# Side-chain changes in a minibinder against a virion structural protein

The target is a virion structural protein: MAEFSNYLENAIVNAVLRNTSYTSPTTVYVGLYTTDPTDADSGTEVSGGSYARVSVAFDAPSNGVTQNTSDLTFPTATASWGTVTHIALHDASSGGNMLFHTPLDTSKAIDSGDIFKITSGNLTVTLA

The starting minibinder is: HNDAAADGDDDEAGGQRVRFVFSERHTMMFILLAMAQKVPEGKKSPKAHRRLLAEMDYYLEKYRDEPAFRAAIYNLKARLN

The predicted pose of the binder on its target:
């Protein structure tokens, strides 16, 4: 089950109840985590080994569902990234704010020479 | 190596599948954010205004048993005028 970051929850409250605009990010980025980020973004994001967040574009939604338009291919790891257990969407390529996060269905160890890849259509976002 | 969608094997089979599945409560929060972001255009354009009001009315009926969510919609509706 996906969870909102505290940042996004506060942004929604501000936009809905405090008349404070929320600006949608121009580009959304995928970040990988080796521990639960929690709503506070207090987990461990992968670092080193040529790791970088990857931008993602989403299809126009249908019936509350959208998915990545194109393959999301992380850089080839040049050192162990550890075991990726969680994934999150961010509003910046580095730093910035985490928007929401979810555990992976199956955690994945990423060693030197490995590539973490999500093919087109396999990163889905579903609202009821 | 395989690039096919993952089939539950966590070794080297298939690509990764990631599913952000939100609860109905979180979905209602996304709906509220989306409505709030439409208010400025709804104040400028009669067509956008009518469309946003219709959207609000739809969700007020769909979630008639959700008083906090309905109160938030009424707050946005008042701001829209």
């Amino acid at each position: 089950m996906a969870e909102f970051s505290n940042y996004l929850e506060n942004a929604i409250v501000n936009a809905v109840l405090r008349n404070t605009s929320y600006t949608s990010p121009t580009t959304v980025y995928v970040g990988l985590y080796t521990t639960d980020p929690t709503d506070a973004d207090s987990g461990t994001e992968v670092s080193g080994g040529s790791y970088a967040r990857v931008s993602v574009a989403f299809d126009a939604p249908s019936n509350g569902v959208t998915q990545n338009t194109s393959d999301l291919t992380f850089p080839t790891a040049t050192a162990s990234w550890g075991t990726v257990t969680h994934i999150a969407l961010h509003d910046a390529s580095s730093g910035g704010n985490m928007l929401f996060h979810t555990p992976l269905d199956t955690s994945k160890a990423i060693d030197s020479g490995d590539i973490f890849k999500i093919t087109s259509g396999n990163l889905t976002v579903t609202l009821a | 190596h395989n690039d096919a969608a993952a089939d539950g094997d966590d070794d080297e089979a298939g690509g990764q599948r990631v599913r952000f599945v939100f609860s109905e409560r979180h979905t209602m929060m996304f709906i509220l954010l989306a409505m709030a972001q439409k208010v400025p255009e709804g104040k400028k354009s009669p067509k956008a205004h009518r469309r946003l009001l219709a959207e609000m009315d739809y969700y007020l009926e769909k979630y008639r048993d959700e008083p906090a969510f309905r109160a938030a919609i009424y707050n946005l509706k008042a701001r829209l005028n």

All structures and outcomes described here come from computational predictions of the interface, not from measurements.

1. V18T changes a residue in the binder's strand. Val18 lies against target Ile87, Ile118 and Leu123, and its backbone hydrogen-bonds to those of target Asn122 and Thr124. The modelled interaction gets weaker, so the starting design remains the template, the best design so far on which each variant is built. Thr18 keeps the backbone pairing but loses Ile118. Threonine is close to valine in shape, so the likely cost is placing a hydroxyl among hydrophobic side chains.

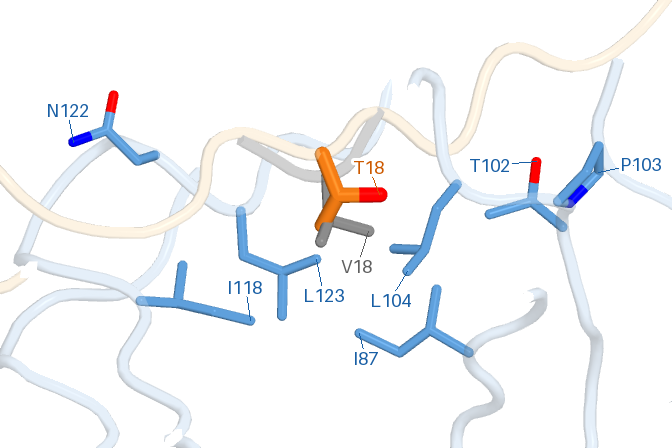
V18T, with the old side chain in gray, the new one in orange, and target residues including Ile87, Ile118 and Leu123 in blue. Each close-up shows one of several predicted models, with close polar atoms joined by dashes; the text follows the consensus of the predictions, so the two can differ.

2. D3Y and R17H alter two binder loop positions together. Asp3 has no stable target contact, and Arg17 only grazes target Asp105 and Asn122. Predicted strength stays about the same, and neither change is kept. Tyr3 reaches target Ile115 and Lys117, His17 rests against target Asn122, and binder Val21 picks up target Met1. The added contacts bring no net benefit.

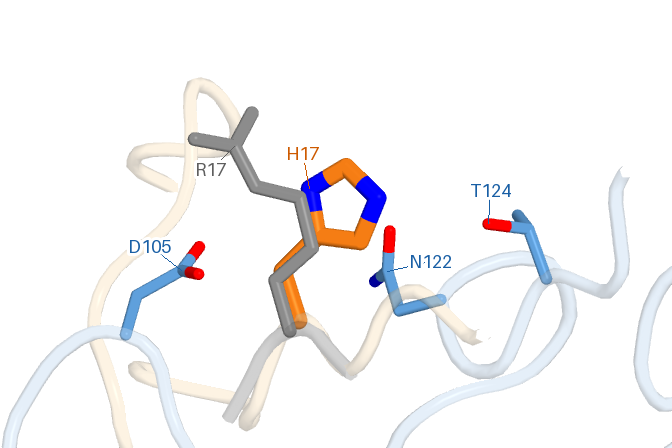
R17H beside target Asp105, Asn122 and Thr124.

3. F22V and Q37F combine a change in the strand with one in the first helix. Phe22 contacts target Ala2, Phe4, Phe100 and Val125 and pairs with the backbone of Thr126, while Gln37 hydrogen-bonds to the backbone of target Tyr22. This variant is far weaker in the model and is dropped. It cannot be placed on the target with confidence, so its contacts are unknown. Losing either the aromatic ring or the hydrogen bond could be responsible.

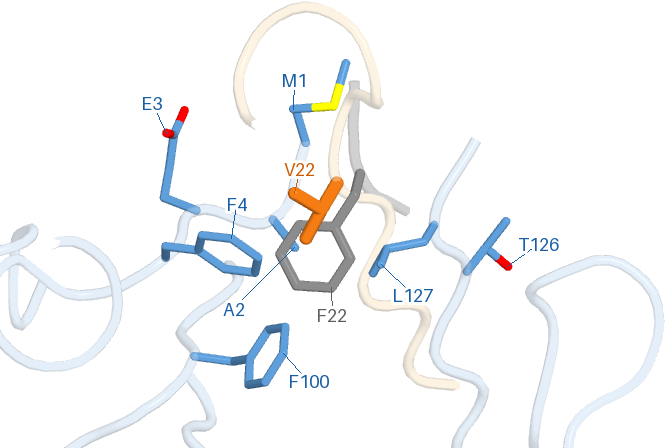
F22V with target residues including Ala2, Phe4, Phe100 and Leu127.

4. K38Q replaces a lysine in the binder's first helix that has no consistent contact with the target. The modelled interaction is essentially unchanged, and the template keeps Lys38. Gln38 does not engage the target either, which suggests that the positive charge here matters little.

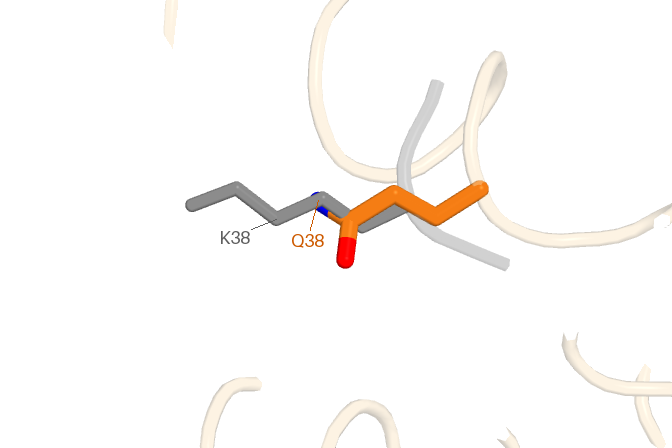
K38Q, with no target residue near enough to be drawn.

5. A36M lengthens a side chain in the first helix, where Ala36 touches target Ala15. The result is a weaker modelled interaction, so alanine stays. No reliable pose emerges to show what Met36 does. One plausible reading is that the helix sits too close to the target here to accommodate a long side chain.

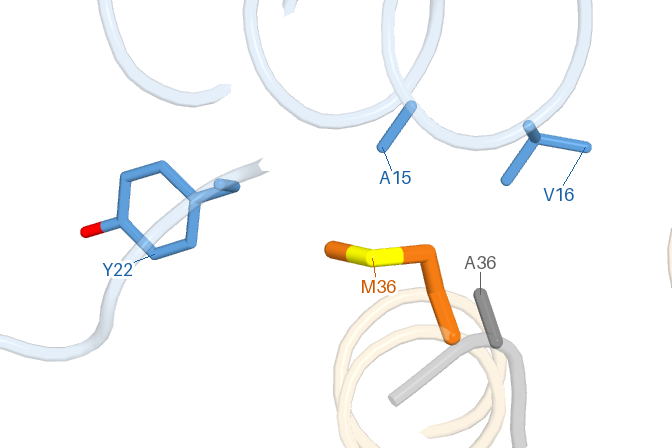
A36M near target Ala15, Val16 and Tyr22.

6. G15R puts arginine in place of a loop glycine that just brushes target Lys117. The change makes little difference to predicted strength and is not carried forward. Arg15 finds no lasting partner, and neighbouring binder Gln16 loses its contact with target Lys108, which apparently contributes little.

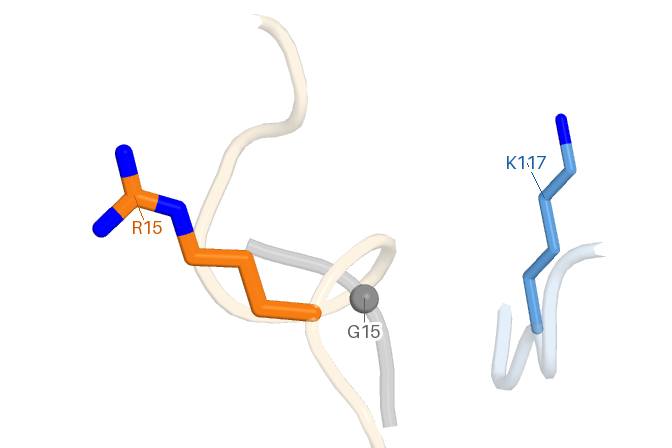
G15R next to target Lys117.

7. L76M swaps one hydrophobic residue for another in the binder's third helix, where Leu76 leans on target Val16. The modelled interaction holds about level, leaving the template as it is. Met76 covers the same valine, while binder Arg17 gains contact with target Asn122 and binder Arg79 hydrogen-bonds to the Val16 backbone. Either side chain seems adequate for this nonpolar spot.

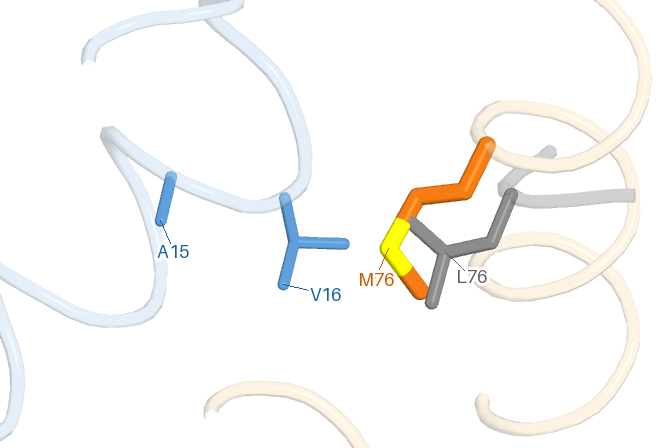
L76M beside target Ala15 and Val16.

8. N75H changes the adjacent binder residue, Asn75, which is only marginally in contact with target Val16 and Leu17. The modelled interaction gets stronger, and this variant becomes the template. His75 hydrogen-bonds to the backbone of Val16 and lies against Leu17. The imidazole probably suits the end of this target helix because it offers both a polar nitrogen for the backbone and a flat face for the leucine.

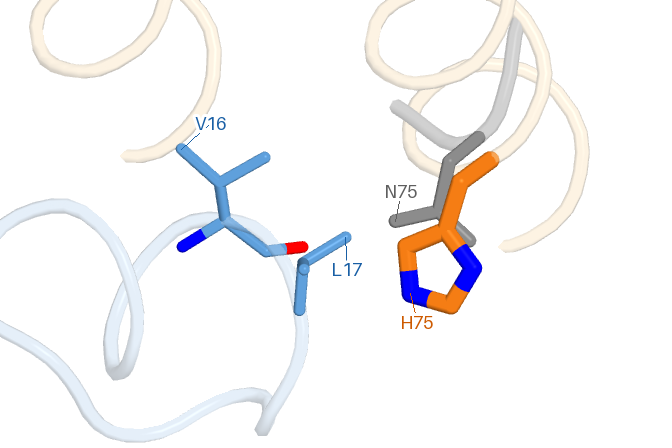
N75H beside target Val16 and Leu17.

9. H26Q replaces a histidine in the first helix that sits against target Glu3 and Phe4. Predicted binding strengthens, and Gln26 joins His75 in the template. The glutamine keeps the Phe4 contact and adds a hydrogen bond to the backbone of target Ala2. Elsewhere, binder Gln37 gains a hydrogen bond to target Ser24, and binder Asp3 approaches the like-charged target Asp114. A neutral, flexible amide of this length may reach the target backbone without strain.

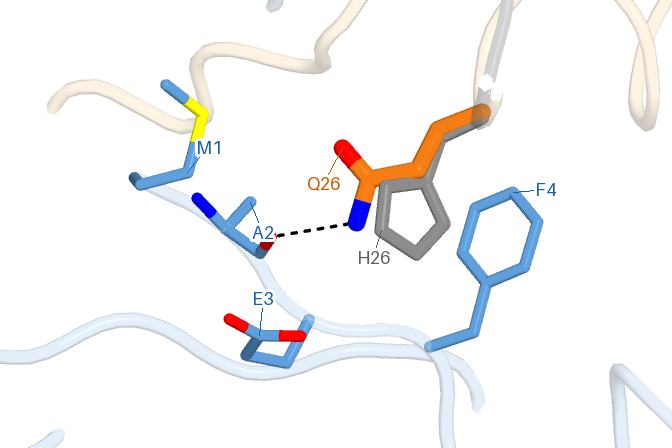
H26Q with target Met1, Ala2, Glu3 and Phe4.

10. Q26E turns the amide that bonds to target Ala2 and touches Phe4 into a carboxylate of nearly the same shape. The modelled interaction weakens, and the template retains Gln26. Glu26 still touches Phe4, but it loses the Ala2 bond and sits close to target Glu3 and Glu9. The bond from binder Gln37 to target Ser24 also disappears. Charge repulsion and the loss of a hydrogen-bond donor are the likely causes.

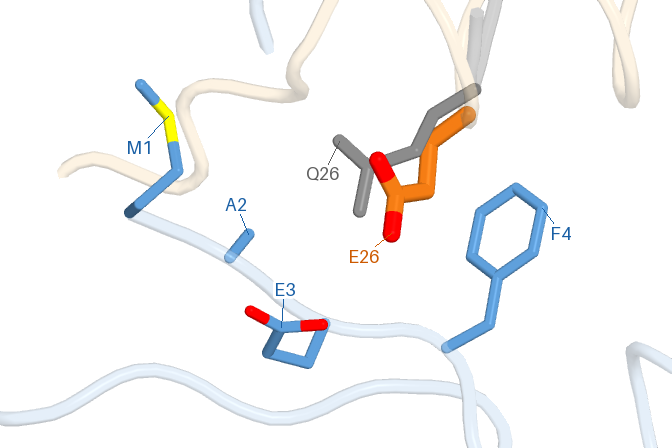
Q26E with target Met1, Ala2, Glu3 and Phe4.

11. Q26N keeps the amide but shortens the side chain that meets target Ala2 and Phe4 by one methylene. The predicted interaction is far weaker, and the variant is set aside. Asn26 preserves both contacts and even adds a hydrogen bond to target Glu3, although binder Gln37 loses its bond to target Ser24. These contacts do not explain so large a drop. Possibly the shorter side chain makes its bonds only by shifting the helix.

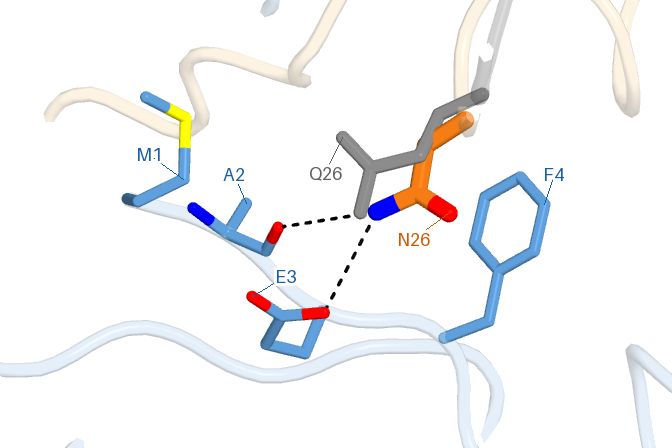
Q26N with target Met1, Ala2, Glu3 and Phe4.

12. A5S and A34G replace two binder alanines. Ala5, in a loop, lightly brushes target Ile115, and Ala34, in the first helix, has no persistent target contact. Together they make the modelled interaction stronger, and both enter the template. Neither new residue makes a stable contact, so the interface offers no direct explanation. Binder Asp3 is no longer close to target Asp114, which might relieve some repulsion, but neither change can be credited alone.

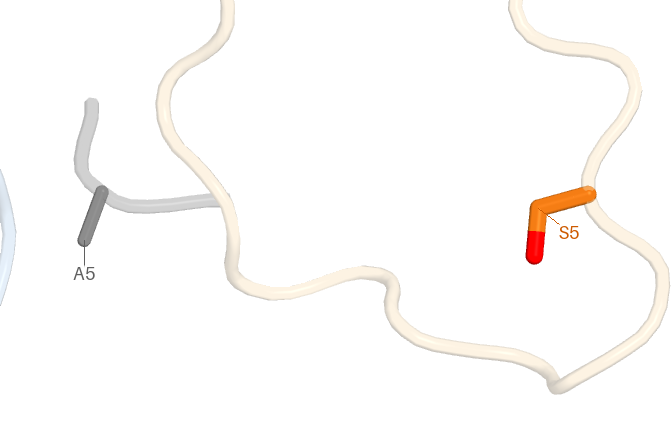
A5S, with the old binder laid onto the new pose and no target residue close enough to be drawn.

13. V18F and F22W enlarge two side chains of the strand. Val18 touches target Ile87, Ile118 and Leu123, and Phe22 touches target Ala2, Phe4, Phe100, Val125 and Leu127. The modelled interaction becomes much weaker, and the pair is discarded. Both new residues keep those contacts, and Phe18 adds target Leu104 and Phe116. Binder Gln16, however, trades Phe116 for Leu104 and loses its backbone pairing with target Lys117. The extra bulk may displace the neighbouring loop, though the share of each change is unknown.

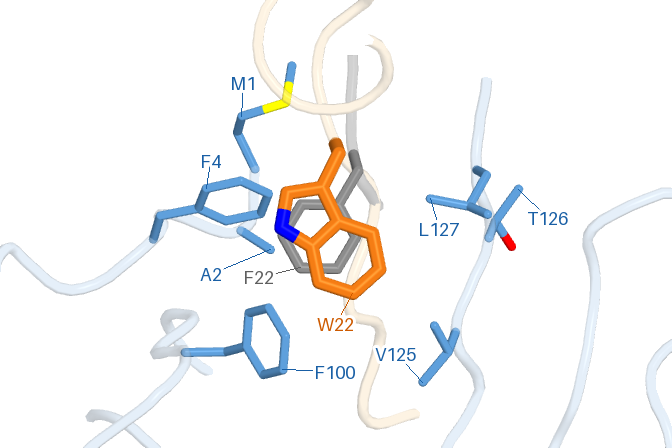
F22W among target residues including Phe4, Phe100, Val125 and Leu127.

14. Q26H restores the starting histidine in place of the glutamine that bonds to target Ala2 and rests on Phe4. Compared with the template, predicted binding is weaker, so Gln26 stays. His26 keeps Phe4 but lacks the Ala2 hydrogen bond, and a new contact between binder Ala4 and target Asp114 does not compensate. This agrees with variant 9 and suggests that glutamine's fit still matters with Ser5 and Gly34 in the binder.

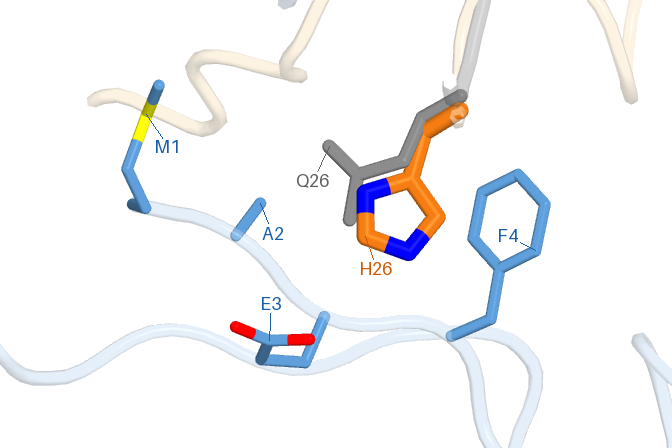
Q26H with target Met1, Ala2, Glu3 and Phe4.

15. D11T removes a negative charge from a binder loop position with no regular partner on the target. No appreciable shift in modelled strength follows, and Asp11 is retained. Thr11 also stays unengaged, so this position probably has little bearing on the interface.

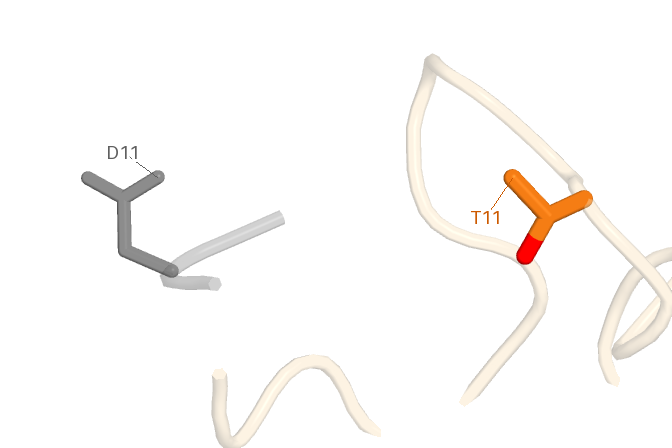
D11T, with the old binder overlaid on the new pose and no target residue within drawing range.

16. K38A trims the first-helix lysine, which has no sustained target contact, to a methyl group. The modelled interaction gets weaker, and the change is not kept. Ala38 makes no stable contact either. Elsewhere, binder Gln16 loses its backbone bond to target Lys117, while binder Arg79 gains a bond to the backbone of target Val16. Local contacts do not explain the result. Since glutamine is tolerated here, an indirect effect of side-chain length seems more likely than one of charge.

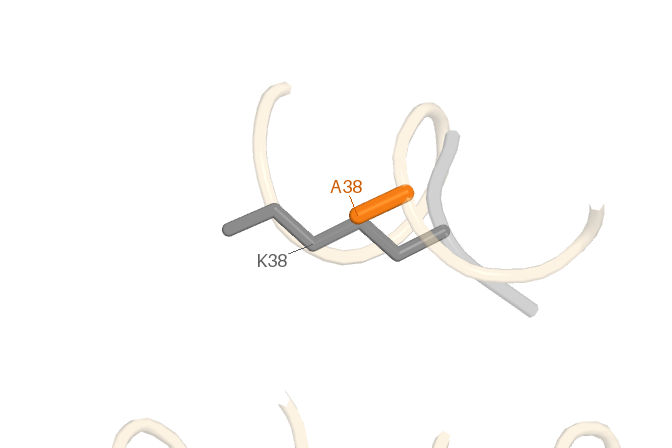
K38A, with no target residue close enough to appear.

17. F22I substitutes a branched aliphatic side chain for the ring that lies among target Ala2, Phe4, Phe100, Val125 and Leu127. This weakens the predicted interaction, and Phe22 remains. Ile22 loses Ala2 and Val125, although it gains packing against target Thr126 and a backbone bond to target Ala128. The hydrogen bonds from binder Gln26 to target Ala2 and from binder Gln37 to target Ser24 also go. Phenylalanine probably spans this pocket more fully and helps seat the adjoining helix.

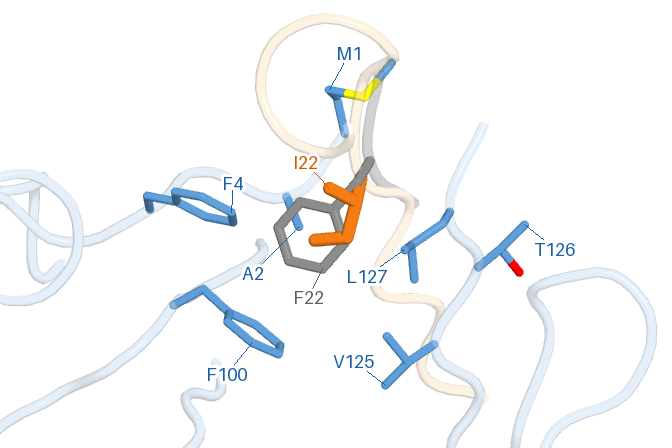
F22I among target residues including Ala2, Phe4, Phe100 and Val125.

18. F30L exchanges a ring for an aliphatic side chain in the first helix, where Phe30 meets target Phe4, Phe100 and Leu127. The modelled interaction comes out stronger, making this variant the template. Leu30 touches the same residues, so the contacts alone do not account for the gain. The smaller leucine may fit more comfortably on a patch it shares with binder Phe22.

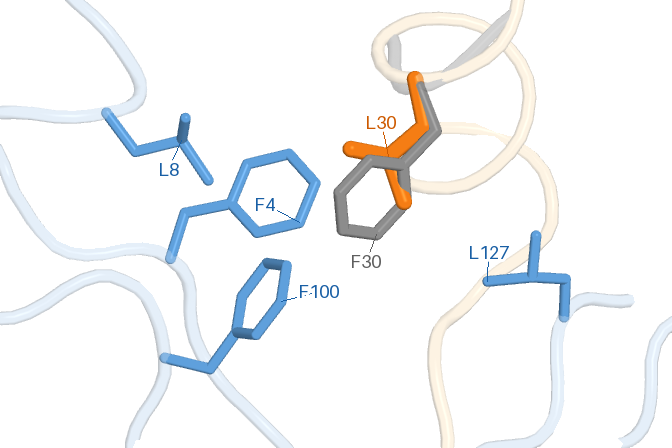
F30L with target Phe4, Leu8, Phe100 and Leu127.

The best design overall is variant 18, which carries A5S, H26Q, F30L, A34G and N75H. Its modelled interaction is far stronger than that of the starting design, and its interface is predicted with confidence.

Its sequence is: HNDASADGDDDEAGGQRVRFVFSERQTMMLILLGMAQKVPEGKKSPKAHRRLLAEMDYYLEKYRDEPAFRAAIYHLKARLN

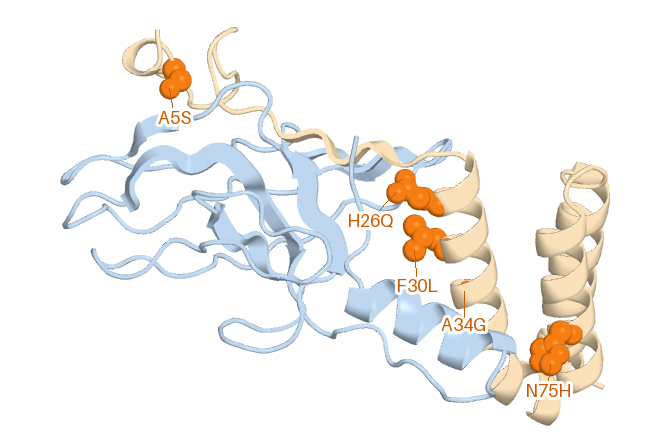
The whole final complex, with the target in pale blue, the binder in pale orange and the side chains that differ from the start as orange spheres.

Against this target, the predictions favor a binder strand that pairs with the backbone of target Asn122, Thr124 and Thr126 on one side and Ala2 on the other. Binder Val18, Phe20 and Phe22 supply its hydrophobic face. Phe20, never varied here, nestles among target residues including Ile87, Leu89 and Phe100, while binder Arg19 forms a salt bridge with target Asp105.

In the binder's first helix, the predictions favor glutamine at position 26, with the reach and neutral amide to meet the target Ala2 backbone, leucine at 30 against target Phe4, Phe100 and Leu127, and a small residue at 36. Binder Met29 and Leu33 cover target Ile12, and binder Gln37 hydrogen-bonds to target Tyr22 and Ser24. In the third helix, histidine at 75 suits target Leu17, although its bond to Val16 is absent from the final model. Leucine or methionine at 76 covers target Val16, and binder Arg79 bonds to target Ala15 and Asn19. Binder Ser5 and Gly34 are favored as a pair, for unclear reasons.

The predictions argue against threonine at binder position 18, a smaller branched residue at 22, enlarging 18 and 22 together, an acid, a shorter amide or histidine at 26, methionine at 36 and alanine at 38. Overall, they favor side chains matched to their sites in size and polarity over those that simply touch more of the target.